The surface this binder covers is mostly helical, a long run of leucines, isoleucines and valines edged with acidic side chains. It belongs to a Paramecium protein annotated as an exocyst complex component Sec3 coiled-coil domain-containing protein. Every structure and binding effect described here is computed, and none is measured.

The target sequence: MNSETLQSLEQQFNIANKNPEEIVNELEKALNDQQKETINQLVALDKEVDDIINQINKLDMKYVEFEGLIEAHTEHIKAISRGTQNMESYLKVLEIRIKNEKQLSEYIK

The starting design, a three-helix minibinder of 92 residues: NKKEKLLEYQNELVEVIKEAKDILEEIIKNPKDPEEVRKLRKAAKLLDRGLRLLFVISFVILDDDVDDEEVEIVIEEIEEIEEEIEEAVKEL

The binder's second helix supplies most of the interface, with help from the first and a little from the third. Each mutant is made from the best design so far, the baseline, and compared with it.

L54->G, in helix 2, improves predicted binding and sets a new baseline. The leucine rests against target L42, which glycine hardly reaches. Meanwhile, in binder helix 1, Q10 and N11 pick up target T38 and V14 meets target Q41, though K21 and P31 lose some packing. Glycine usually destabilizes a helix, but removing bulk here may let helix 1 settle closer.

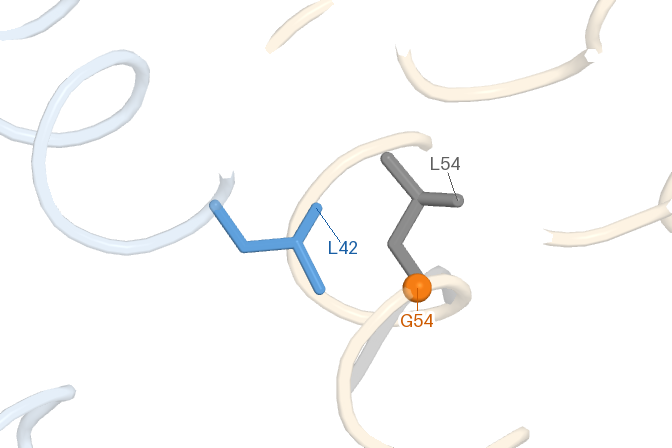
L54->G beside target L42, with the old side chain in gray, the new residue in orange and the target in blue. These views use one predicted model apiece and draw its polar contacts as dashes; the text follows the consensus of the predictions, so the two can differ.

K3->R with E80->M leaves predicted binding unchanged. Binder position 3 has no lasting contact in either form. In helix 3, methionine turns a faint touch on target N2 into packing, but binder E77 loses its hydrogen bond to target T5. Neither mutation is kept.

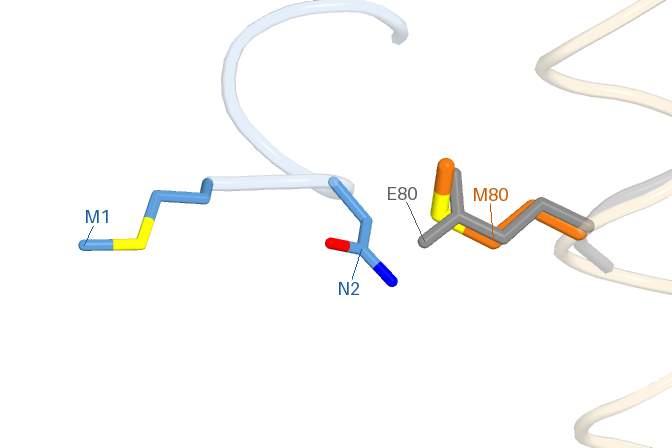
E80->M with target M1 and N2.

Predicted affinity holds level with K3->Y and N11->H, both in helix 1. Tyrosine gains a hydrogen bond to target N32, while histidine gives up the asparagine's bond to target T38. The effects may cancel, and the baseline stands.

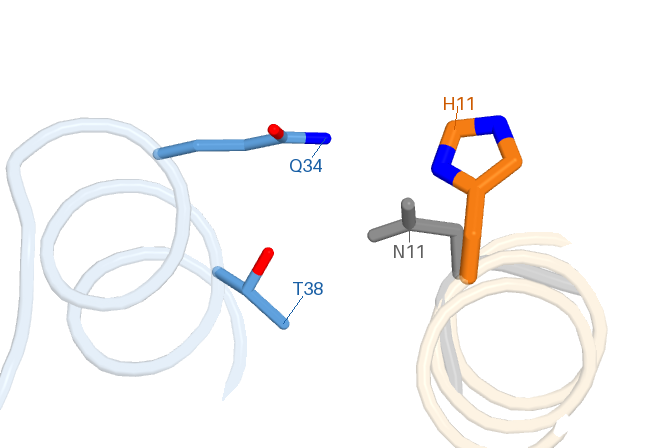
N11->H with target Q34 and T38.

The helix 2 mutant R49->E, L53->M and V60->A makes no real difference to predicted binding and is set aside. Glutamate loses the arginine's packing on target S3 and L6, whereas methionine keeps target L6 and adds M1. Alanine still reaches target F13, suggesting that this contact needs little bulk.

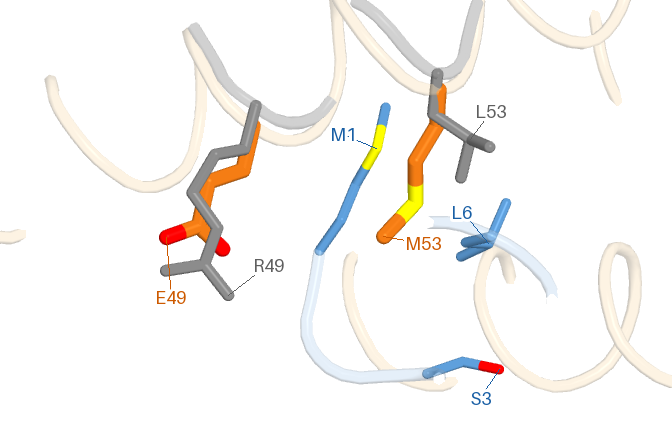
R49->E and L53->M with target M1, S3 and L6.

With L51->A and E84->D, predicted binding is unchanged, and so is the baseline. Binder L51 lies across target L42, L45, D46 and V49, and alanine only grazes the first and third of these. Position 84 holds no steady contact either way. The contacts don't explain why so much packing can go without apparent cost.

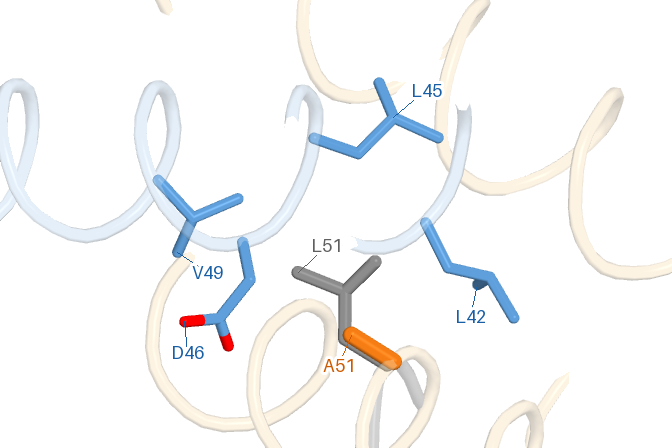
L51->A with target L42, L45, D46 and V49.

Predicted affinity is higher for L7->Q plus R49->M, and both join the baseline. In helix 1, a leucine that skims target Q35 becomes a glutamine hydrogen-bonded to target T38, a polar group for a polar patch. Methionine retains the arginine's contacts with target S3 and L6 and adds the hydrophobic M1. Either mutation, or both, could be responsible.

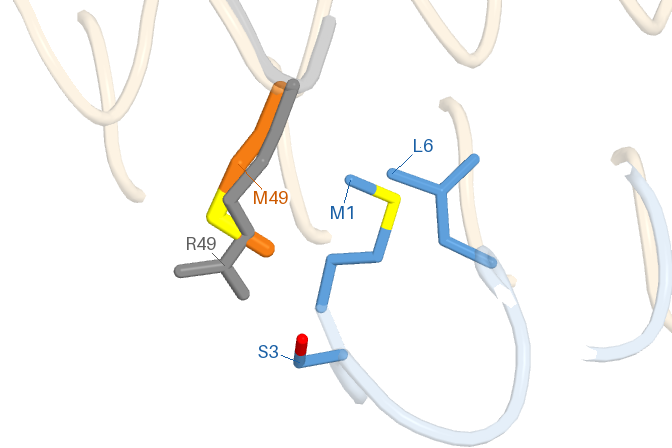
R49->M with target M1, S3 and L6.

L53->R and V56->Q together reduce predicted binding, so they are dropped. Arginine loses the leucine's hold on target M1 and L6. Glutamine exchanges the valine's contacts with target L9, E10 and F13 for I15 alone. The likely problem is that both put polar groups on a part of helix 2 facing largely hydrophobic surface.

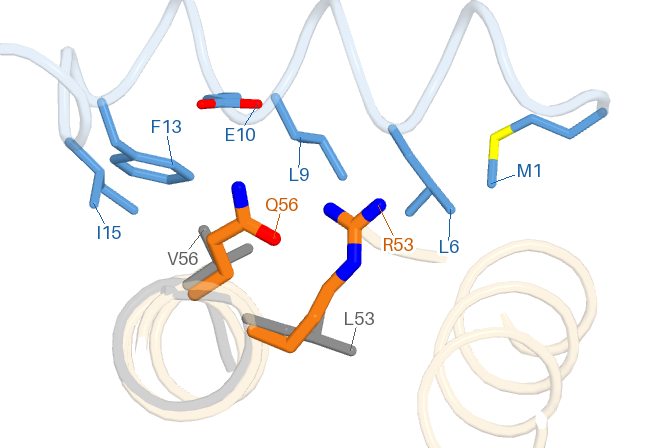
V56->Q and L53->R with target M1, L6, L9, E10, F13 and I15.

E25->D leaves predicted affinity where it is and is not retained. Both acids lean from helix 1 onto target I52 and sit close to target E48, so the shorter side chain presumably leaves any charge repulsion in place.

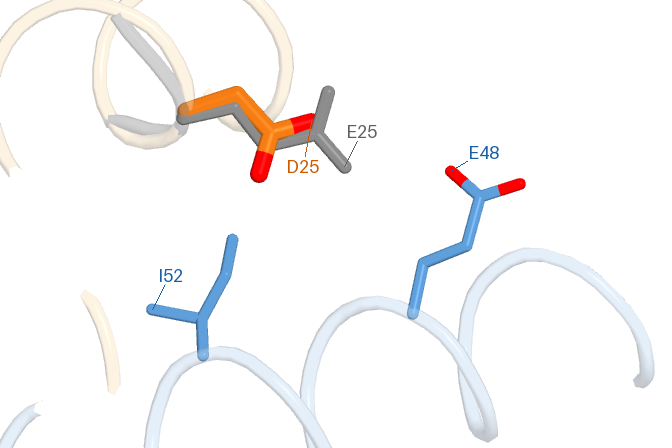
E25->D with target E48 and I52.

For Q10->M, R52->L and F55->Y, predicted affinity is lower, and the baseline stays. Binder position 10 keeps its contact with target T38. Leucine at 52 touches target E10 and I15 but cannot replace the arginine's salt bridge to E10. Tyrosine at 55 keeps most of the phenylalanine's hydrophobic partners, trades target V43 for I15 and hydrogen-bonds to target D46. The lost salt bridge is a plausible cause, as is the cost of burying a hydroxyl, but this mutant cannot separate them.

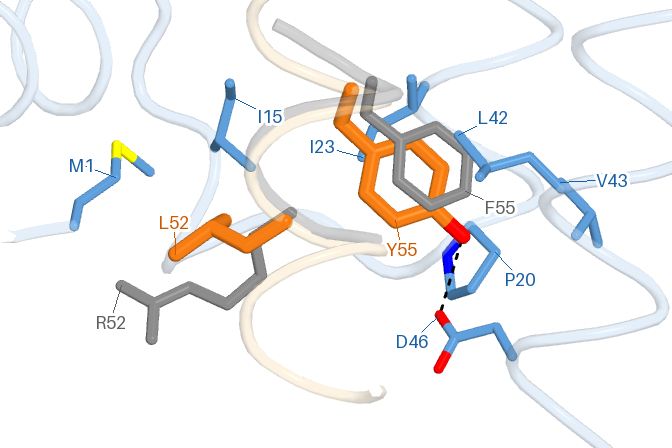
F55->Y and R52->L with target residues including I15, P20, I23, L42, V43 and D46.

Combining N11->Q, L51->I and L62->V improves predicted binding, and all three carry forward. Oddly, each gives something up: position 11 its hydrogen bond to target T38, position 51 its contact with target L42, and position 62 its contact with target L31. Isoleucine still covers target L45, D46 and V49, and binder Q7 moves its hydrogen bond from target T38 to Q35. The helices may sit more comfortably, but the contacts offer no clear explanation.

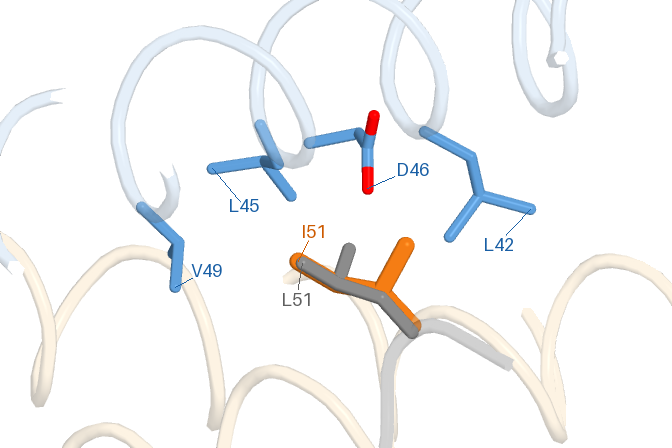
L51->I with target L42, L45, D46 and V49.

I28->V with F59->A gives higher predicted affinity and becomes the baseline. Near the end of helix 1, valine keeps target Q55 but lets go of I52, I56 and L59. In helix 2, alanine surrenders nearly all of the ring's packing on target F13, I15, I23 and L27. Its neighbors gain, however: binder V56, S58 and V62 reach target I15, I39 and L31, respectively. Smaller side chains may be allowing a closer overall fit.

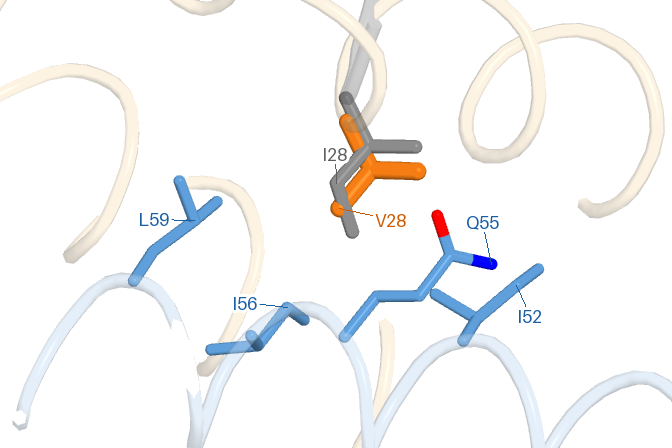
I28->V with target I52, Q55, I56 and L59.

Predicted binding is about the same after K21->N, V28->G and D48->K, so none is adopted. Lysine at 48 replaces a like-charge pairing with salt bridges to target D46 and D50. Against that, asparagine swaps a salt bridge to target E48 for a hydrogen bond, and glycine all but loses target Q55. Losses in helix 1 may offset a gain in helix 2.

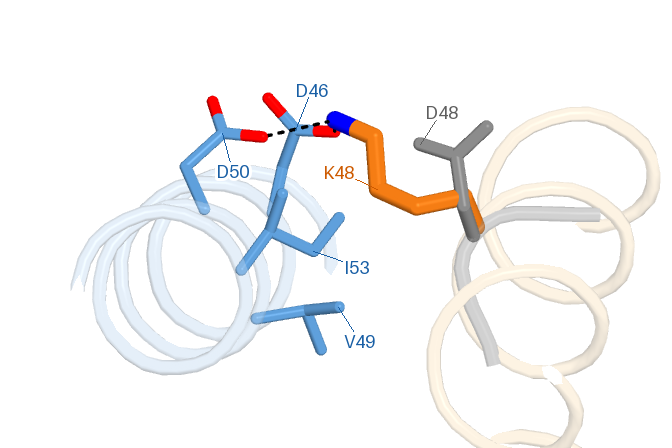
D48->K with target D46, V49, D50 and I53.

V28->A and L40->V have no clear effect on predicted affinity and are left behind. Position 28 trades packing on target Q55 for a backbone hydrogen bond to it, and the shorter side chain at 40 still meets target I56. This end of the interface seems tolerant of trimming.

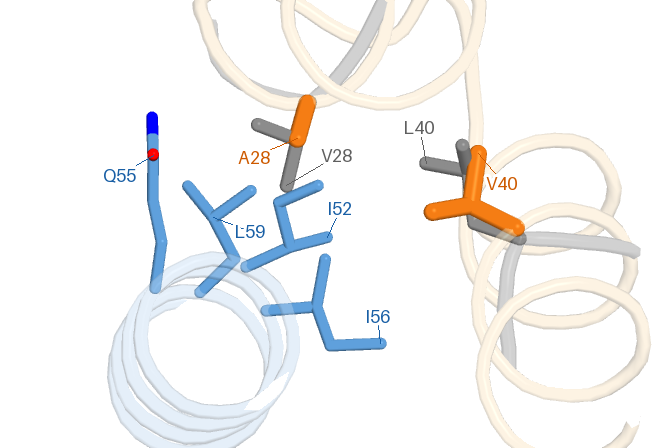
V28->A and L40->V with target I52, Q55, I56 and L59.

The mutant carrying D33->Q and E80->L matches the baseline in predicted binding and does not replace it. Binder position 33, in a loop, only brushes target Y63 in either form. Leucine packs against target M1 where glutamate hydrogen-bonds to its backbone, apparently an even exchange.

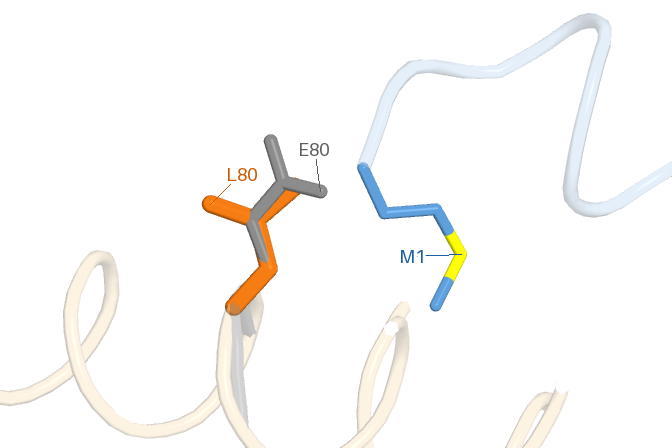
E80->L with target M1.

Pairing I61->L with E80->L also leaves predicted binding unchanged. Position 80 makes the same exchange, and leucine at 61 firms up a marginal contact with target Q35. Extra packing at these spots appears to add little, and neither mutation is kept.

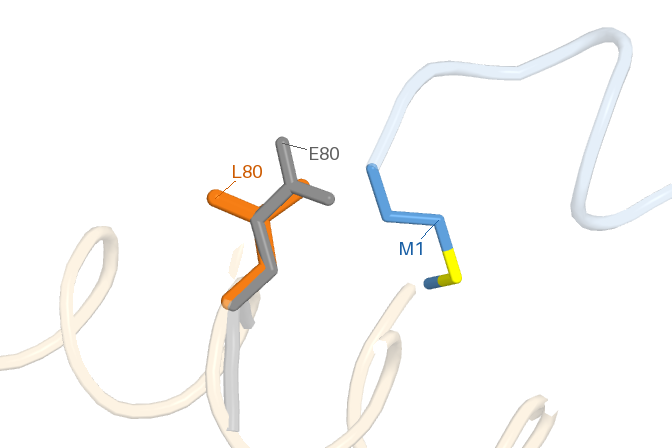
E80->L beside M1 of the target.

With E25->H, A44->L and E77->N, predicted affinity is steady and the baseline holds. Histidine removes the negative charge near target E48, and leucine extends from target I53 to I52 and I56. But asparagine loses target T5, and binder L24, P34 and V37 each shed a contact, so the added bulk may simply displace its neighbors.

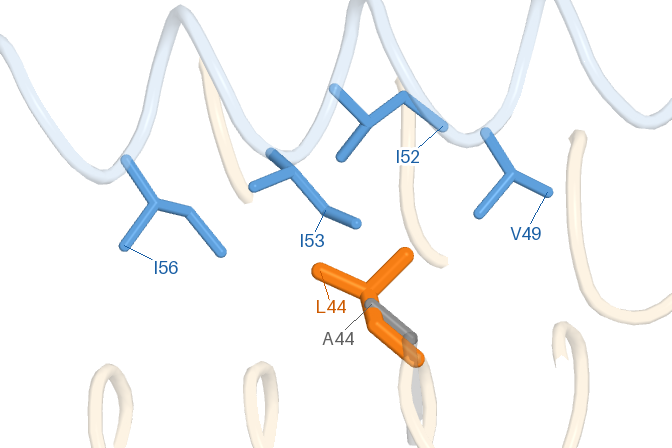
A44->L with target V49, I52, I53 and I56.

The best design overall carries L7->Q, N11->Q, I28->V, R49->M, L51->I, L54->G, F59->A and L62->V. Its predicted binding is far better than that of the starting design, and its interface is modelled with confidence.

The final sequence: NKKEKLQEYQQELVEVIKEAKDILEEIVKNPKDPEEVRKLRKAAKLLDMGIRLGFVISAVIVDDDVDDEEVEIVIEEIEEIEEEIEEAVKEL

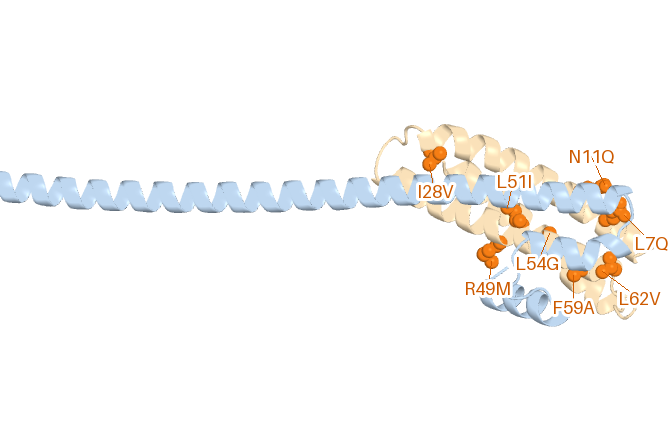
The whole final complex, with the target in pale blue, the binder in pale orange and side chains that differ from the start as orange spheres.

Against this target, the predictions favor a largely hydrophobic face on binder helix 2. Binder M49 and L53 cover the target's N-terminus, V56 meets target L9 and I15, I51 lies on target L45 and V49, and F55 sits among target P20, I23, I39, L42 and V43. Polar partners flank this core: binder Q7 hydrogen-bonds to target Q34 and Q35, while binder K21, R41 and R52 form salt bridges with target E48, D60 and E10, respectively.

The predictions also favor small residues in certain places, most clearly glycine at 54 and, as a pair, valine at 28 and alanine at 59. Added packing at 44, 61 or 80 brings no evident gain in the combinations tried. The changes to avoid are polar side chains at 53 and 56 together, and the combination that removes the R52 salt bridge while placing tyrosine at 55 and methionine at 10.